A phenylalanine on a surface helix, near loops that carry several acidic side chains, marks this site on bacterial 3-hydroxy-D-aspartate aldolase. The binder is a 74-residue minibinder that meets it with two helices. None of these designs has been made or assayed; their structures and binding outcomes are all predictions.

Target sequence: MTAPRPASVGMSIDEVDTPCLLVDLDAFERNVATVARFVAETGVRLRAHAKTHKSADIAAYQIEKGGAVGVCCQKVSEAEALVDGGIRDVLVSNQVVAPLKIDRLAALAKRARIIVCVDDAANVADLSAAAAKHGATIECLVEIDVGQDRCGVEPGADAVALAQKIAASPDLKFAGLQAYHGRAQHIRDYALRKAHIDFAIAATKQTLSQLYHAGIECGIVAGAGTGTFRFEGASGIYNELQCGSYVFMDADYQRVKGANGEGISDFDNALFVLTSVMSKTRPGKAVCDAGLKAQSVDSGMPVVFGRDDLRYVKCSDEHGVIEDPGNTLKLNDKLKLVPGHCDPTVNLYDWYVAVRGGRVEAVWPVTARGRVA

Starting binder sequence: SNKYSKAEKEEFREDIAYYLRFLAEQRKFATDRVAELKAEGGEENEKKIKEITESFNTLARLVTKHVNSLRKKL

Predicted starting complex, target first:
């Protein structure tokens, strides 16, 4: 049984029940246009990361209007939900090694273009066997570790060896390299963040040279996130960007500094948890109905949008405590909370409520909600 | 310094450990690749050597500065 819709098209934001996952469509469209313009100007591709929004509707918009050639996701179940929602070009930007997951991935490759990351020769062999079993082709990116300290082989010879093994596998296609530096995305200092990516670019360029000398064509050189995409995209080395958070932003990204030492101004906050004041019994304090279960706090507390005078200071399961020194809040006042981290916040909801000019324009399912396997 | 909580200081220590390990790994890659390129020789490879060396030296300087800043917070 699907969850009931939280709003109807045409409702005022004042009529929408809370907590609710809200998208400001004007800000969202501006964010999408900014990256679309960048990829049009540079000639690189965008493979927009759907792990942020888990929405086939948003993914389709990014492809149709946002300059994306396809999407990324992190898990096979996310890819399945996106393909069911009509998306036909999906990179699982992760290693898929469990036998049941490999079988599902190979089956999915009959229904859409499926690309997966690899960093182990036994995994390549297992993917090849599953692709053969299903009569499918799976494309592979060799992941190189450019500083993430998570997955990937070392840049250089190890990557070439794995690419050769993929090329020798008749049901697989070597599609290129995955070279993503996830730890760099939120480095606050601009020069330090740039230096991390400049070296990632240099290591990737060296690996490409070694692939070239081995006679291996490398069509995809993929990486980048919202915090770094202008470096990789301008490099002449990366040709496919994997930005995700840019559509929404969050409080964690607001702390990342641009070239001038001020906050990044490329993007606006477009994702909010809409909340209501549910208790006001003490001076200087209010309690809202968005607690821990309504948002992720792994990257800090949410920020009250447009209200410098208010501070969300702590939460419990069903309650958020807001400092209100001016005693400005009353019962049922609505506030927009900028999440500390948008990706895990989105996963808590069944629906987006998309608004423009204070009115609900669309209600979109979180298509891949709960798809963690 | 007593300016930071125990949890914050633990985070700084984890960051320092990451950055030192990261720098060692990238130094090894750069050193090994430079040696390979020198053994092959040629003008194009001298350009590649310069690019990776300069990029690594800039990274190392900025990472070291950041690590030193974090150490002062302990």
């Amino acid at each position: 049984m699907t969850a009931p819709r939280p709003a109807s098209v045409g409702m005022s934001i004042d009529e929408v029940d809370t907590p609710c996952l809200l998208v400001d469509l004007d800000a969202f469209e501006r964010n999408v246009a900014t990256v679309a313009r960048f990829v049009a100007e540079t000639g690189v591709r965008l493979r927009a990361h759907a792990k942020t929004h888990k929405s086939a509707d948003i993914a389709a918009y990014q492809i149709e209007k946002g300059g994306a050639v396809g999407v990324c996701c992190q898990k096979v179940s996310e890819a399945e939900a996106l393909v069911d929602g009509g998306i036909r070009d999906v990179l699982v930007s992760n290693q898929v090694v469990a036998p049941l997951k490999i079988d599902r991935l190979a089956a999915l490759a009959k229904r859409a273009r499926i690309i997966v990351c690899v960093d182990d020769a036994a995994n390549v062999a297992d993917l090849s066997a599953a692709a053969a079993k299903h009569g499918a082709t799976i494309e592979c990116l060799v992941e190189i570790d450019v500083g993430q300290d998570r997955c990937g082989v070392e840049p250089g010879a190890d990557a070439v060896a794995l690419a050769q093994k993929i090329a020798a596998s008749p049901d697989l296609k070597f599609a290129g390299l995955q070279a993503y530096h996830g730890r760099a995305q939120h480095i606050r200092d601009y020069a330090l963040r740039k230096a991390h990516i400049d070296f990632a670019i240099a290591a990737t360029k060296q690996t490409l040279s070694q692939l070239y000398h081995a006679g291996i064509e490398c069509g995809i050189v993929a990486g980048a996130g919202t915090g770094t995409f202008r470096f990789e995209g301008a490099s002449g080395i990366y040709n496919e960007l994997q930005c995700g958070s840019y559509v929404f932003m969050d409080a964690d990204y607001q702390r990342v500094k641009g070239a001038n030492g001020e906050g990044i101004s490329d993007f606006d906050n477009a994702l909010f948890v809409l909340t209501s004041v549910m208790s006001k019994t003490r001076p200087g304090k209010a309690v809202c109905d968005a607690g821990l279960k309504a948002q992720s706090v792994d990257s800090g507390m949410p920020v009250v949008f447009g209200r410098d005078d208010l501070r969300y200071v702590k939460c419990s399961d069903e309650h958020g405590v807001i400092e209100d020194p001016g005693n400005t809040l009353k019962l049922n006042d609505k506030l927009k909370l900028v999440p500390g981290h948008c990706d895990p916040t989105v996963n808590l909801y069944d629906w987006y409520v998309a608004v423009r000019g204070g009115r609900v324009e669309a209600v979109w399912p979180v298509t891949a909600r709960g798809r963690v396997a | 310094s007593n300016k930071y909580s125990k949890a914050e200081k633990e985070e700084f220590r984890e960051d320092i450990a990451y950055y030192l390990r990261f720098l060692a790994e990238q130094r090894k890659f750069a050193t090994d690749r430079v040696a390979e390129l020198k053994a092959e020789g040629g003008e194009e490879n001298e350009k590649k050597i310069k690019e990776i060396t300069e990029s690594f030296n800039t990274l190392a300087r900025l990472v070291t500065k950041h690590v030193n800043s974090l150490r002062k917070k302990l």

Each round mutates the reference, the best binder so far, and is compared with it. A variant is carried forward only if it ranks higher.

## Round 1: position 51

The binder's Glu51 forms a salt bridge with target Lys205. What does removing its charge with p.Glu51Gln do?

Result: The variant ranks lower. The model cannot place it confidently, so its contacts are unknown, though the lost charge pairing is a plausible cause.

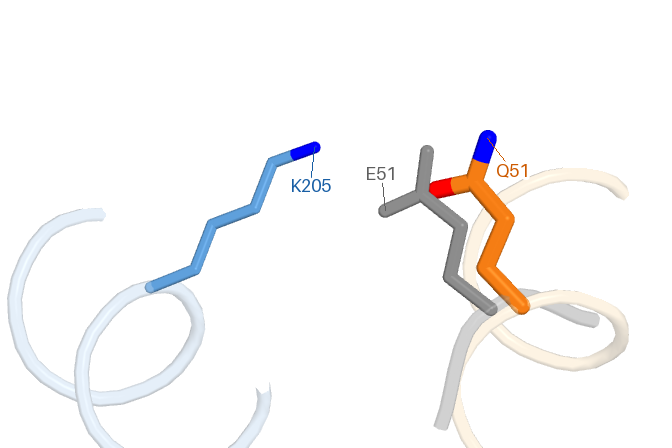
The p.Glu51Gln variant is overlaid on the reference pose near target Lys205, with the old side chain gray, the new one orange and the target residue blue. Here and below, any dashes link polar atoms that lie close in one sampled model; the text follows the consensus of the predictions, so the two can differ.

## Round 2: position 37

Binder Leu37 only grazes target Gln206. How does p.Leu37Gln fare?

Result: By the model, it is less likely to bind. No reliable structure of the complex emerges, and so slight an original contact does not explain the drop.

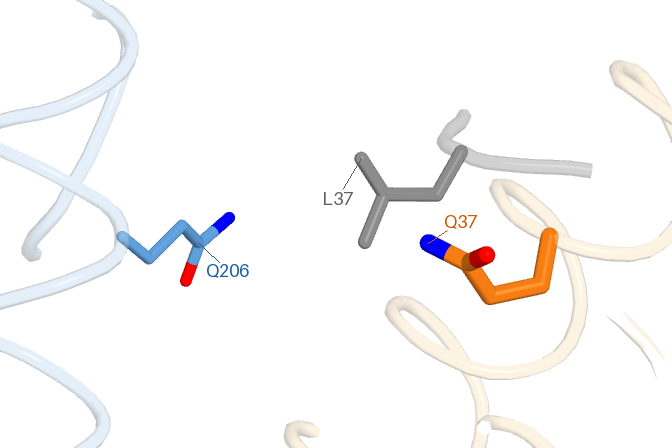
The p.Leu37Gln mutation is shown beside target Gln206.

## Round 3: position 25

Binder Glu25 lies near target Asp145 and Asp149, which share its negative charge. What follows from p.Glu25Arg?

Result: The variant ranks far higher and becomes the reference. Arg25 forms salt bridges with target Asp145, Asp149 and Glu154, while binder Phe29 gains contact with target Gln206. Turning repulsion into attraction at the acidic loops probably explains the gain.

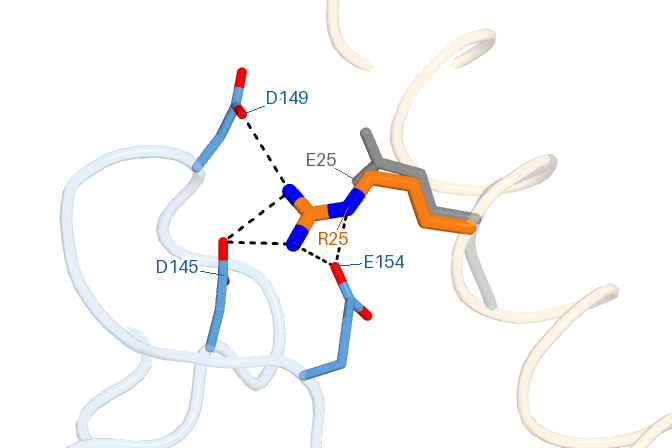
The p.Glu25Arg mutation is shown with target Asp145, Asp149 and Glu154.

## Round 4: positions 25 and 37

Binder Arg25 pairs with those acidic residues, and Leu37 brushes target Gln206. Where does p.Arg25Phe/p.Leu37Pro rank?

Result: It ranks lower. Phe25 rests against target Asp145, Gly147 and Phe199, Pro37 makes no lasting contact, and binder Arg33 loses its hydrogen bond to target Gln206. Binder Lys28 picks up a salt bridge to target Glu154. Losing arginine's charge, placing proline in a helix, or both could be responsible.

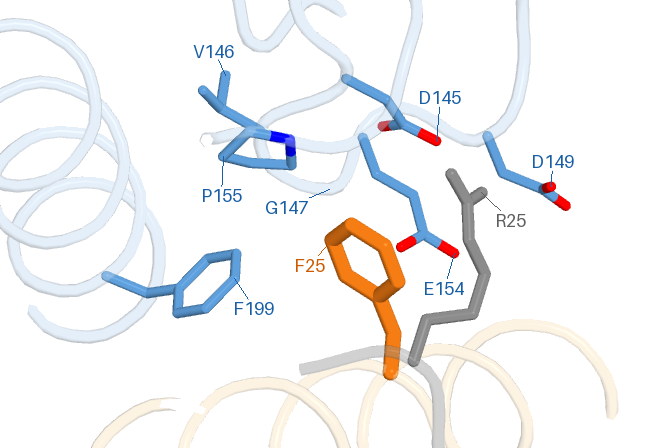
The p.Arg25Phe mutation is shown among target Asp145, Gly147, Asp149, Glu154 and Phe199.

## Round 5: position 29

The ring of binder Phe29 lies against target Pro155, Phe199, Ala203 and Gln206. What is the effect of p.Phe29Ile?

Result: Binding becomes far less likely, by the model. Ile29 reaches only Phe199, and binder Ile52 loses contact with target Gln206. In this background, the shorter, branched side chain seems to give up packing that nothing replaces.

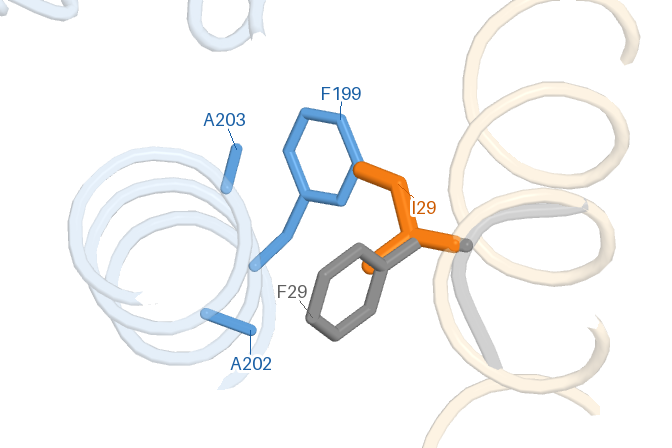
The p.Phe29Ile mutation is shown near target Phe199, Ala202 and Ala203, with the old binder overlaid on the new pose.

## Round 6: position 33

Binder Arg33 hydrogen-bonds to target Gln206 and touches Gln210. Does p.Arg33Lys, which keeps the charge, change the ranking?

Result: The variant ranks far lower. Lys33 has no stable target contact, and binder Lys48 loses its hydrogen bond to target Ser209. Arginine's reach and multiple hydrogen-bond donors appear to matter here beyond its charge.

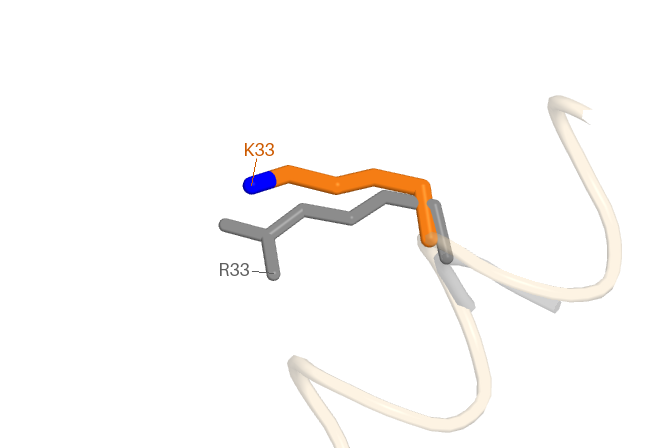
The p.Arg33Lys mutation is shown with the old binder overlaid on the new pose and no target residue close enough to draw.

## Round 7: positions 19 and 29

Binder Tyr19 leans on target His196, while Phe29 covers the patch around target Phe199. How does p.Tyr19Gln/p.Phe29Val compare?

Result: It ranks higher, and both mutations enter the reference. Gln19 hydrogen-bonds to His196, whereas Val29 has no persistent contact. Binder Glu14 gains a salt bridge to target Arg183 and binder Tyr18 meets His196, although Arg25 loses its bridge to target Asp149. Given round 5, Gln19 and these shifts may outweigh a cost at position 29, but neither mutation is tried alone.

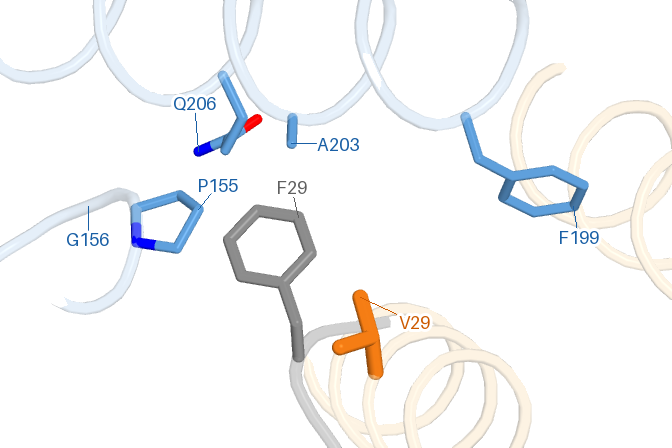
The p.Phe29Val mutation is shown with target Pro155, Gly156, Phe199, Ala203 and Gln206.

## Round 8: position 39

Ala39, in the binder's first helix, has no regular partner on the target. What does adding a charge through p.Ala39Glu do?

Result: The ranking is essentially unchanged. Glu39 also stays clear of the target, which probably explains why.

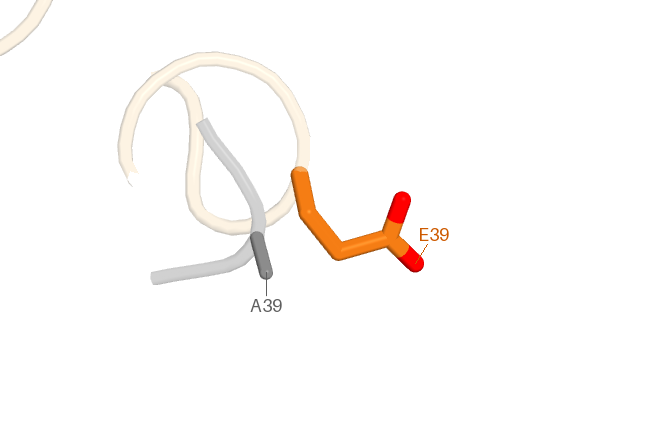
The p.Ala39Glu mutation is shown with no target residue near enough to draw.

## Round 9: positions 29 and 55

Binder Val29 lacks a steady contact, and Ser55, on the second helix, just reaches target Phe199. What comes of p.Val29Phe/p.Ser55Met?

Result: The model finds this variant more likely to bind, making it the new reference. Phe29 covers target Phe199, Ala202, Ala203 and Gln206, and Met55 lies against Asp198 and Phe199. Binder Glu36, Phe56 and Leu59 gain contacts too. Enclosing Phe199 from both helices likely helps, though the two mutations' shares cannot be separated.

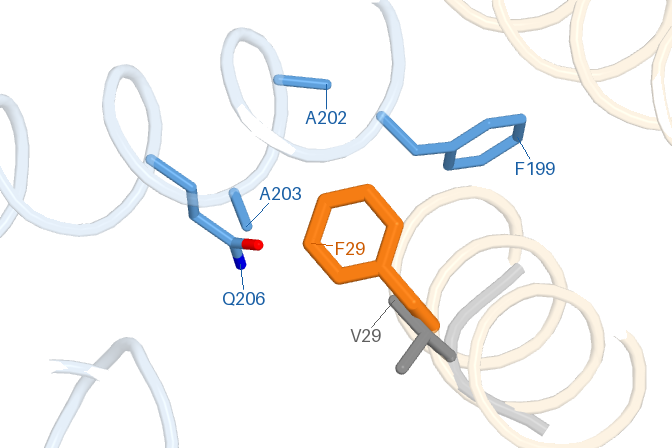
The p.Val29Phe mutation is shown with target Phe199, Ala202, Ala203 and Gln206.

## Round 10: positions 14 and 59

Binder Glu14 forms a salt bridge with target Arg183, and Leu59 contacts target Ala195 and Phe199. How does p.Glu14Asp/p.Leu59Ile fare?

Result: The pair ranks lower. Asp14 loses the bridge, and Ile59 keeps only Ala195. Binder Met55 and Phe56 also leave Phe199, although Phe22 now touches it. The shorter acid, the altered branching, or both may spoil the fit.

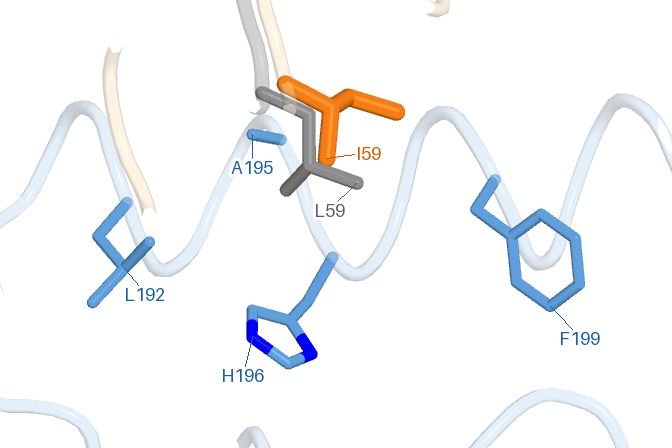
The p.Leu59Ile mutation is shown with target Leu192, Ala195, His196 and Phe199.

## Round 11: positions 25 and 31

Binder Arg25 bridges to target Asp145 and Glu154 and hydrogen-bonds to the Asp145 backbone, while Thr31 has no stable contact. What happens with p.Arg25Lys/p.Thr31Ile?

Result: By the model, binding is about as likely as before. Lys25 keeps both salt bridges without the backbone bond, and Ile31 finds no partner. Positive charge seems to be the main need at position 25.

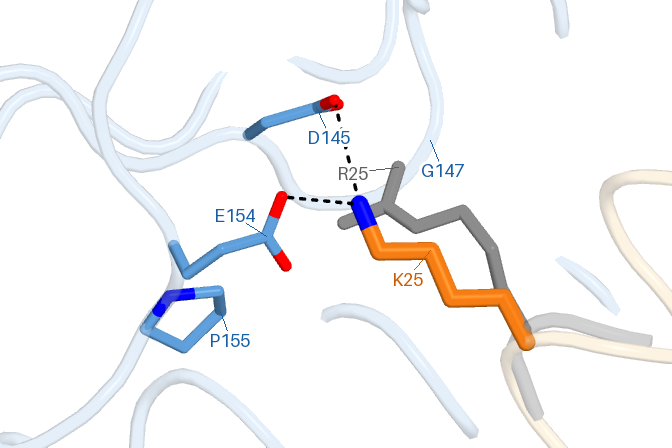
The p.Arg25Lys mutation is shown with target Asp145, Gly147, Glu154 and Pro155.

## Round 12: position 72

Lys72, near the binder's C-terminus, makes no lasting target contact. Does p.Lys72Ala matter?

Result: The variant ranks about level with the reference. Ala72 is equally unengaged, suggesting that this position adds little to the interface.

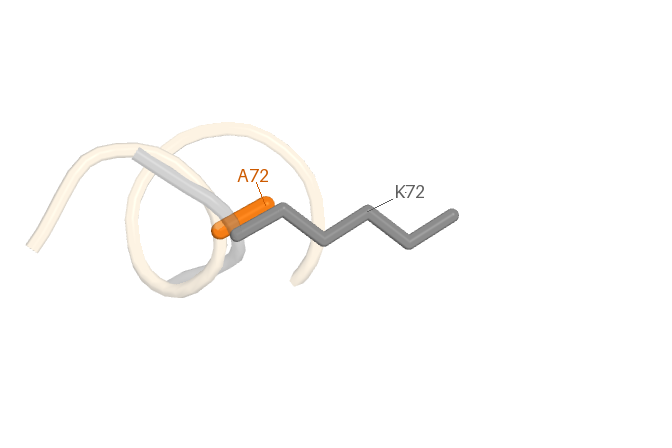
The p.Lys72Ala mutation is shown with no target residue within drawing range.

## Round 13: positions 34 and 66

Binder Val34 sits off the interface, and His66 rests on target Leu192. Where does p.Val34Ile/p.His66Arg land?

Result: Its rank hardly moves. Ile34 remains out of contact, and Arg66 still meets Leu192, perhaps because its hydrocarbon stem can stand in for the histidine ring.

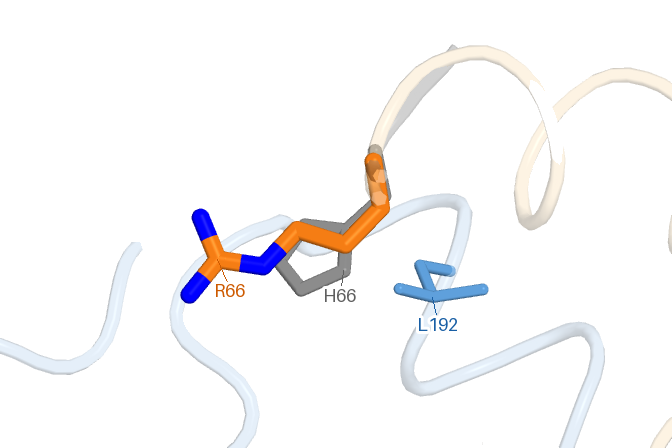
The p.His66Arg mutation is shown beside target Leu192.

## Round 14: positions 25 and 26

Binder Arg25 pairs with target Asp145 and Glu154, and its neighbor Gln26 touches target Phe199. What does p.Arg25Lys/p.Gln26Ala do?

Result: The ranking stays much the same. Lys25 keeps both bridges and the backbone bond, and Ala26 still touches Phe199. Binder Phe22 and Lys25 gain contact with that ring as Phe56 and Leu59 lose it, so the changes may cancel.

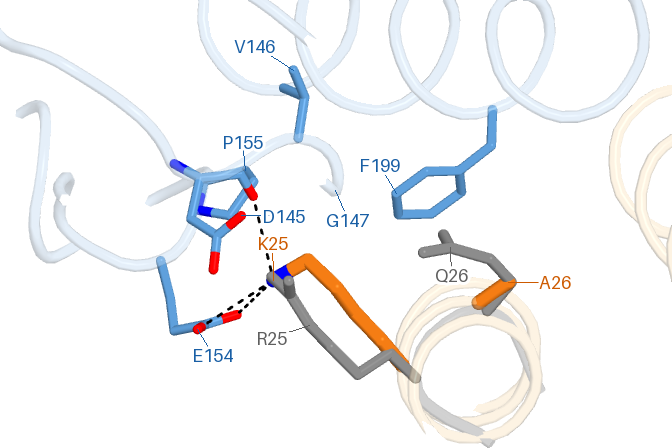
The p.Arg25Lys/p.Gln26Ala mutations are shown with target Asp145, Val146, Gly147, Glu154, Pro155 and Phe199.

## What the predictions favor

The best design is that of round 9, which ranks far higher than the start and differs from it by p.Tyr19Gln/p.Glu25Arg/p.Ser55Met.

Final binder sequence: SNKYSKAEKEEFREDIAYQLRFLARQRKFATDRVAELKAEGGEENEKKIKEITEMFNTLARLVTKHVNSLRKKL

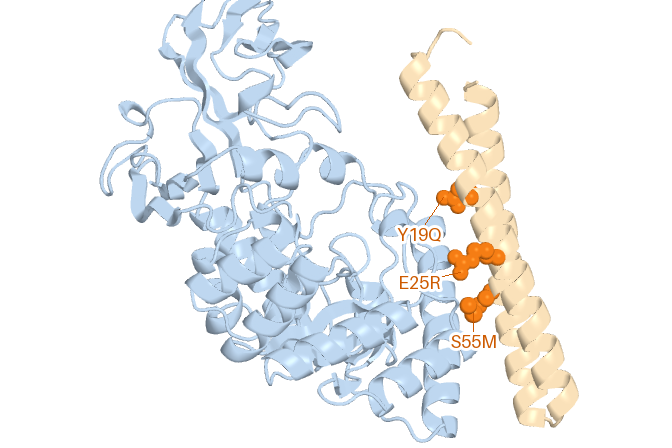
The final complex shows the target in pale blue and the binder in pale orange, with side chains that differ from the start as orange spheres.

The predictions favor a positive side chain, arginine or lysine, at binder position 25, facing the target's acidic loops. Around target Phe199 they favor bulky nonpolar groups from both helices: Phe29, Met55, Phe56 and Leu59. The confidently modelled final interface also pairs binder Gln19 with target His196 and binder Glu14 with target Arg183, though the evidence for positions 14, 19, 55 and 59 comes from paired mutations. Binder Tyr18, Arg21, Phe22, Phe56 and Leu62 make contacts but are never varied.

The model disfavors an acid at position 25 and, as single changes in earlier references, Ile29, Lys33, Gln37 and Gln51. It also disfavors Phe25 with Pro37, and Asp14 with Ile59. Positions 26, 31, 34, 39, 66 and 72 tolerate the substitutions tried.